# Nanobody variants against a DUF3617 family protein

The target is a DUF3617 family protein from Pseudomonadota.

Target sequence: MRMTAVFATGLVAFLSGAQVSATDLPKEGSYDFMSCYSGTVNAIGFSKTHDASTSEYGGTIQSNPPGGLFDKVAFRCISLSYSEDGKTSTTIVCEGVDRDGHKYMTRIVGDGTNITRKVVAGTGKYEGMTASGTVEAMGPFGVSKPGTVQNCNHQKGSYRLK

Starting nanobody (VHH), numbered sequentially along the chain: QVQLQESGGGLVQAGGSLRLSCAASGRGFSKYLIGWFRQAPGKEREFVAAISGSGKYTNYADSVKGRFTISRDNAKNTVYLQMNSLKPEDTAVYYCAARDNFFPLNPFAYWGQGTQVTVSS

None of these binders has been made or assayed, and all structures and binding effects are predictions.

## Round 1: F102W

F102W in CDR3 is expected to enhance affinity. Phenylalanine rests against target strand residues I115, R117 and V135. Tryptophan keeps these contacts and also reaches target G133 and T134, so its larger ring probably covers the sheet more fully. This variant becomes the baseline.

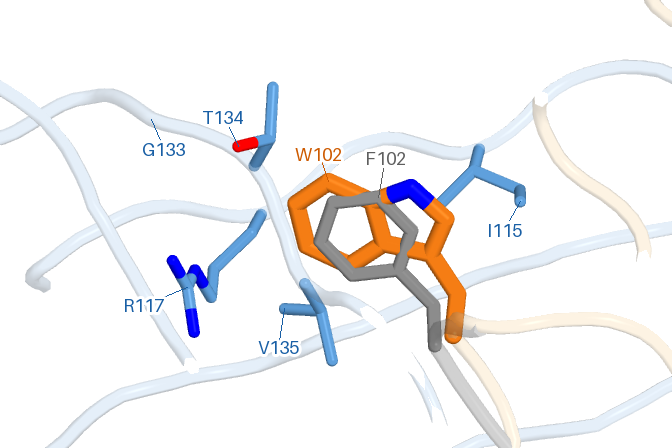
F102W with target I115, R117 and G133–V135, showing the old side chain in gray, the new one in orange and target residues in blue. Dashes in these pictures mark polar contacts in a single prediction; only those that persist from model to model count as bonds in the text.

## Round 2: Y57S/P104M

With Y57S/P104M, computed binding goes down sharply. In CDR2, binder Y57 lies against target E136 and M138 and hydrogen-bonds to H154. In CDR3, P104 meets the rings of target Y37 and Y57, while its backbone bonds to target N151. The variant cannot be placed reliably. Losing either the aromatic ring or proline's rigidity could be responsible, and neither mutation is kept.

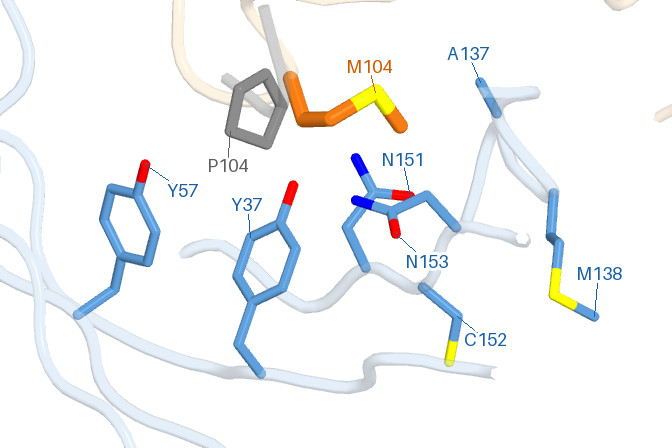
P104M with nearby target residues, including Y37, Y57 and N151.

## Round 3: N101K

N101K is expected to reduce affinity and is not retained. This CDR3 asparagine touches target V135 and E136 and hydrogen-bonds to the backbone of V135 and A137. Lysine finds no lasting partner, and binder F103 loses target I115. Despite the nearby acid, the site appears to prefer a short polar group that can meet the backbone.

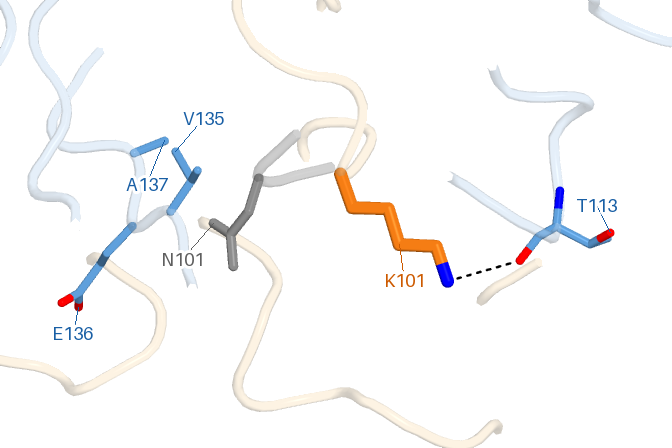
N101K beside target T113, V135, E136 and A137.

## Round 4: L33N

Computed binding falls steeply with L33N, so leucine stays. It covers target A137 and M138 from CDR1, whereas asparagine only grazes A137 and G139. Binder N101 also loses its bonds to the target backbone, although binder F103 gains target I108 and binder N106 bonds to target T90. A nonpolar residue at 33 may help seat CDR3.

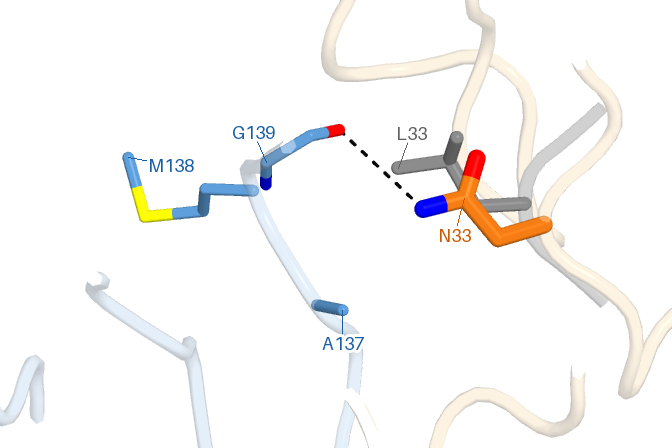
L33N beside target A137, M138 and G139.

## Round 5: S52A

S52A in CDR2 is expected to reduce affinity greatly and is discarded. Serine sits against target E136 and hydrogen-bonds to it, while the alanine variant has no well-defined binding mode. Because only a hydroxyl is removed, that bond is likely an important anchor.

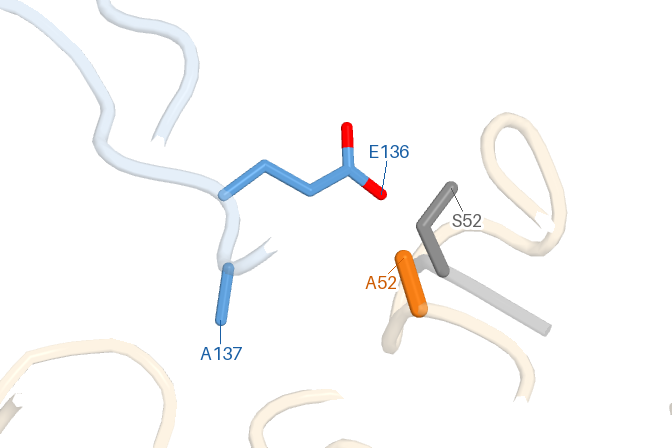
S52A next to target E136 and A137.

## Round 6: S52R/F103I

S52R/F103I brings a large drop in computed binding, and the baseline stands. Beforehand, binder S52 bonds to target E136, and F103 in CDR3 contacts target T90, G110 and I115. The variant's placement is too uncertain to assign contacts. Arginine could pair with glutamate but may be too bulky here, though its effect cannot be separated from the loss of the ring at 103.

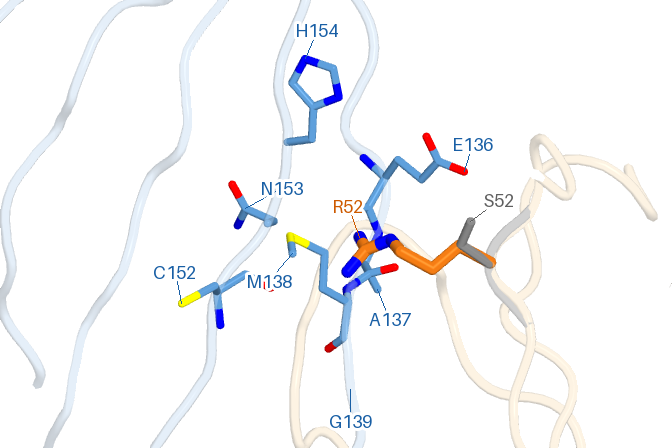
S52R, with the variant superimposed on the baseline pose, near target E136–G139 and C152–H154.

## Round 7: F108S

Computed binding goes down with F108S, which is dropped. The CDR3 phenylalanine leans on target P140, while serine instead bonds to target D51. Binder L105 gains target Y37, but binder L33, G53 and P104 lose contacts with target M138, E136 and Y57, respectively. These scattered changes suggest that the ring helps hold the nanobody's orientation.

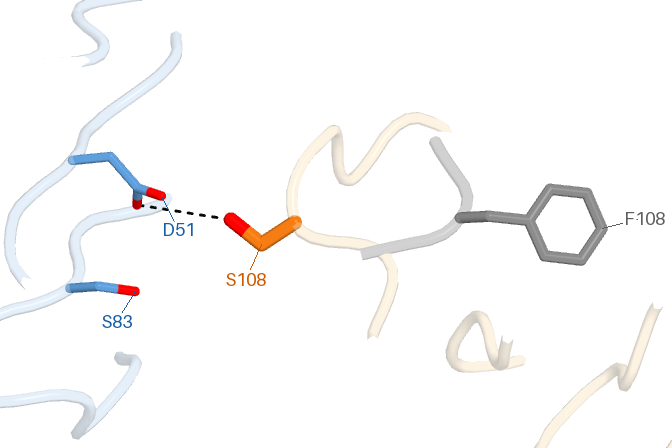
F108S with target D51 and S83, the earlier binder superimposed on the new pose.

## Round 8: L33M/L105K

L33M/L105K is expected to reduce affinity, and both leucines remain. Methionine keeps target A137 and trades M138 for G139. In CDR3, L105 contacts target S55, Y57 and V149, whereas lysine only skims V41, S53 and S55. A charge may suit this partly nonpolar patch poorly, but neither mutation is examined alone.

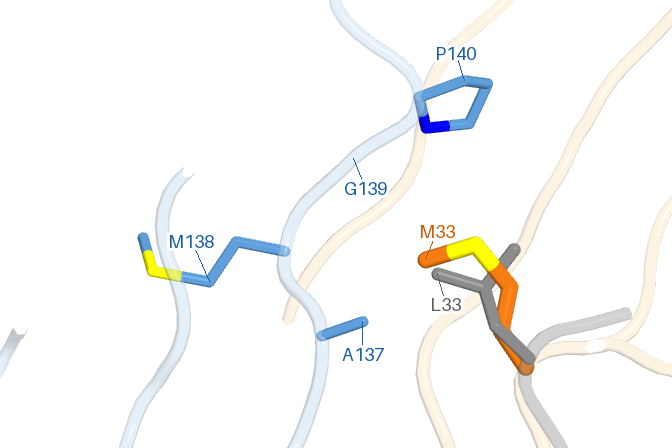
L33M alongside target A137–P140.

## Round 9: N59H

N59H lowers computed binding substantially and is set aside. The CDR2 asparagine hydrogen-bonds to the backbone of target loop residue G139. With histidine, no dependable complex emerges. Its bulkier ring may be unable to reproduce the amide's bonding geometry.

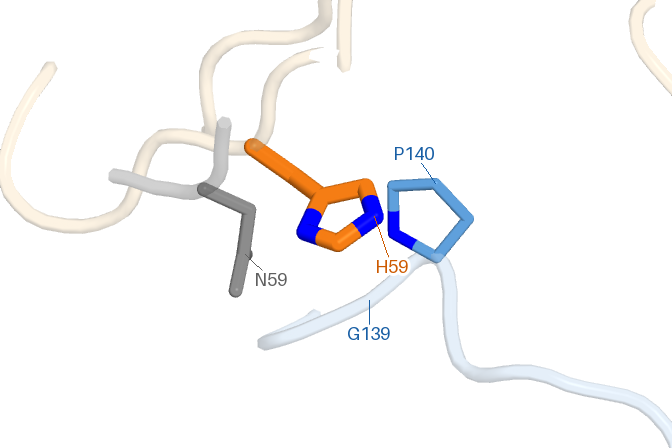
N59H near target G139 and P140.

## Round 10: G55H/R99N

For G55H/R99N, computed binding goes down, leaving the baseline in place. CDR2 position 55 only brushes target E136 with either residue. In CDR3, R99 lightly touches target M138, P140 and N151, and asparagine just reaches A137. Binder L33 loses target M138, and binder F103 loses target G110. The cost may be indirect, as the mutated residues' own contacts explain little.

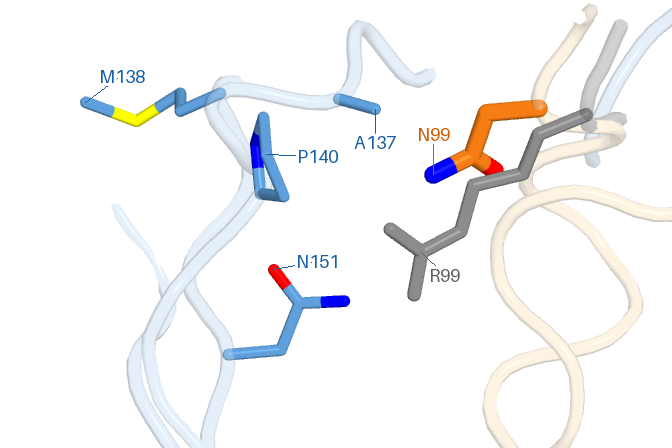
R99N with target A137, M138, P140 and N151.

## Round 11: N101S/F103Y

N101S/F103Y is expected to enhance affinity, and both mutations join F102W in the baseline. Serine keeps the contact with target E136 and the backbone bond to A137, but gives up the bond to V135. Tyrosine retains target T90 and I115 but not G110. Binder G53 and L105 also lose contacts with target E136 and S55, respectively. Serine fits the apparent preference for a short polar residue at 101, but the contacts do not explain the gain, and neither mutation can be credited alone.

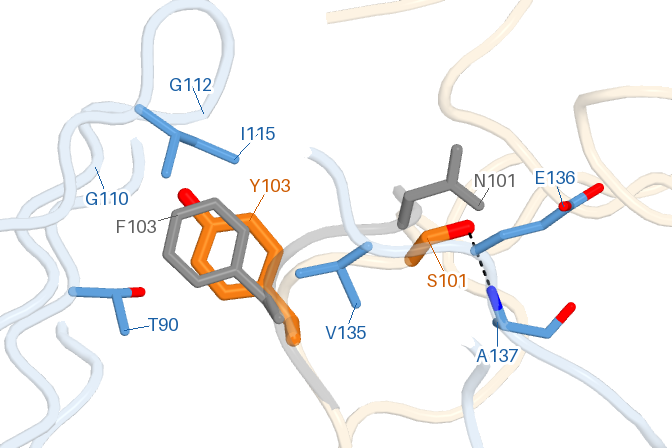
N101S/F103Y with target residues including T90, G110, I115 and V135–A137.

## Round 12: A109Q

Computed binding goes up with A109Q, which is carried forward. Neither residue at this CDR3 position engages the target consistently. However, binder N106 now touches target V149 and bonds to N151, and binder N59 adds a bond to the backbone of target M138. Binder L33 and L105 lose target M138 and Y57, respectively. Glutamine may act indirectly by adjusting the loop's conformation.

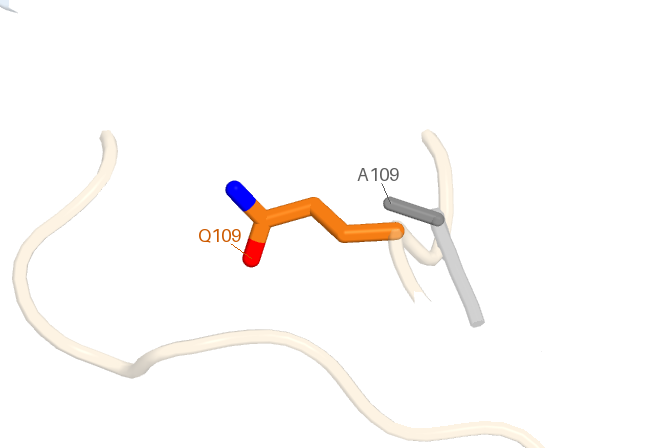
A109Q, with no target residue near enough to be shown.

## Round 13: S52K

S52K is expected to reduce affinity severely, so serine is retained. The baseline's hydrogen bond to target E136 gives way to a complex that cannot be modelled with confidence. Together with the alanine and arginine variants, this suggests that the site needs a small hydrogen-bonding group, for which an opposite charge is no substitute.

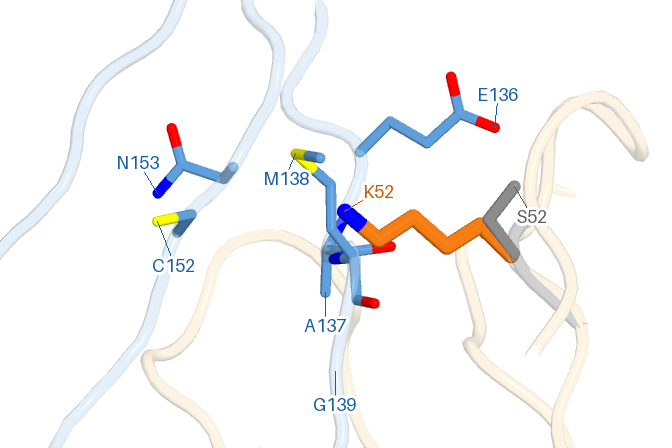
S52K, with the variant overlaid on the baseline pose, near target E136–G139, C152 and N153.

## Round 14: L105N

L105N leaves computed binding essentially unchanged and is not adopted. Asparagine keeps leucine's contact with target V41, adds V149 and hydrogen-bonds to S55. Meanwhile, binder N106 loses target V149, so the gains and losses may cancel.

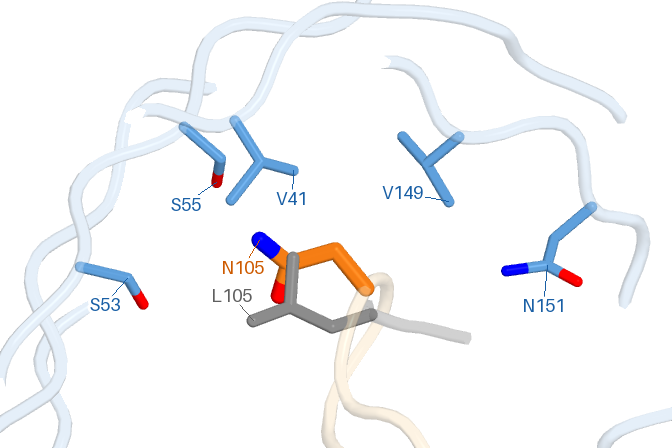
L105N among target V41, S53, S55, V149 and N151.

## Round 15: L33Y

With L33Y, computed binding drops sharply, and the baseline is unchanged. Tyrosine keeps leucine's contacts with target A137 and G139, adds P140 and bonds to the G139 backbone. However, binder S101 loses target E136 and its bond to A137, and binder Q1 loses its backbone bond to target G112. The large ring seems to gain its contacts by displacing other parts of the binder.

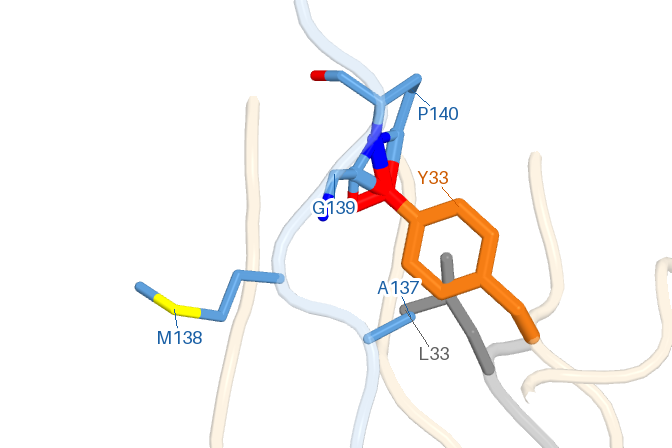
L33Y beside target A137–P140.

## Round 16: W102F/L105N

W102F/L105N is expected to reduce affinity and is not kept. Phenylalanine holds target I108, I115, R117 and V135 but loses T134. Binder N105 leaves target V41 for Y57, V149 and a bond to S55. Binder Y103 gains target G110, while binder Q1 loses target G112 and binder N106 loses target V149 and N151. Since L105N alone is neutral, the smaller ring at 102 is the likelier cause, consistent with round 1.

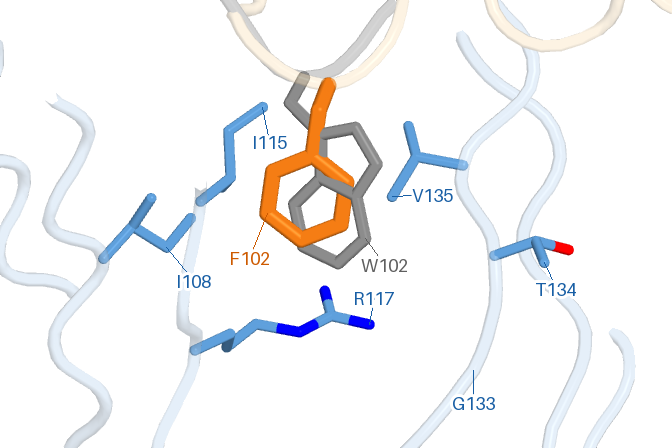
W102F with target I108, I115, R117 and G133–V135.

## Final design: N101S/F102W/F103Y/A109Q

The best design is the baseline set in round 12. Its predicted binding is much stronger than that of the starting nanobody, and its interface is modelled with confidence.

Final sequence: QVQLQESGGGLVQAGGSLRLSCAASGRGFSKYLIGWFRQAPGKEREFVAAISGSGKYTNYADSVKGRFTISRDNAKNTVYLQMNSLKPEDTAVYYCAARDSWYPLNPFQYWGQGTQVTVSS

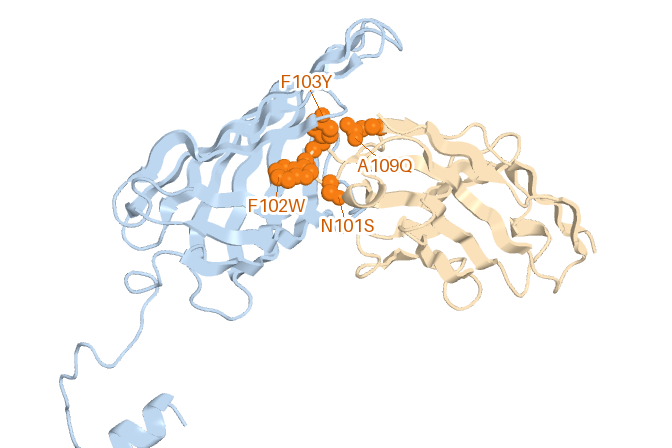
The final complex, with the target in pale blue, the binder in pale orange and the N101S/F102W/F103Y/A109Q side chains as orange spheres.

## What the predictions favor

The predictions favor compact polar side chains along target E136–G139. Binder S52 and S54 bond to target E136, while binder S101 and N59 bond to the backbone that follows it. Beside them, binder position 33 does best with a medium-sized nonpolar residue, leucine.

In CDR3, they favor tryptophan at 102 across target I108, I115, R117, T134 and V135, and phenylalanine at 108 against target P140. Binder P104 on the target's tyrosines and binder Y57 at target H154 appear worth keeping, although they are changed only together. Tyrosine at 103 is supported only alongside S101, position 105 accepts leucine or asparagine, and glutamine at 109 helps without persistent target contact.

The predictions disfavor removing the hydroxyl at binder position 52, placing long cationic side chains at 52 or 101 (and possibly 105), and using asparagine or tyrosine at 33, histidine at 59 or serine at 108.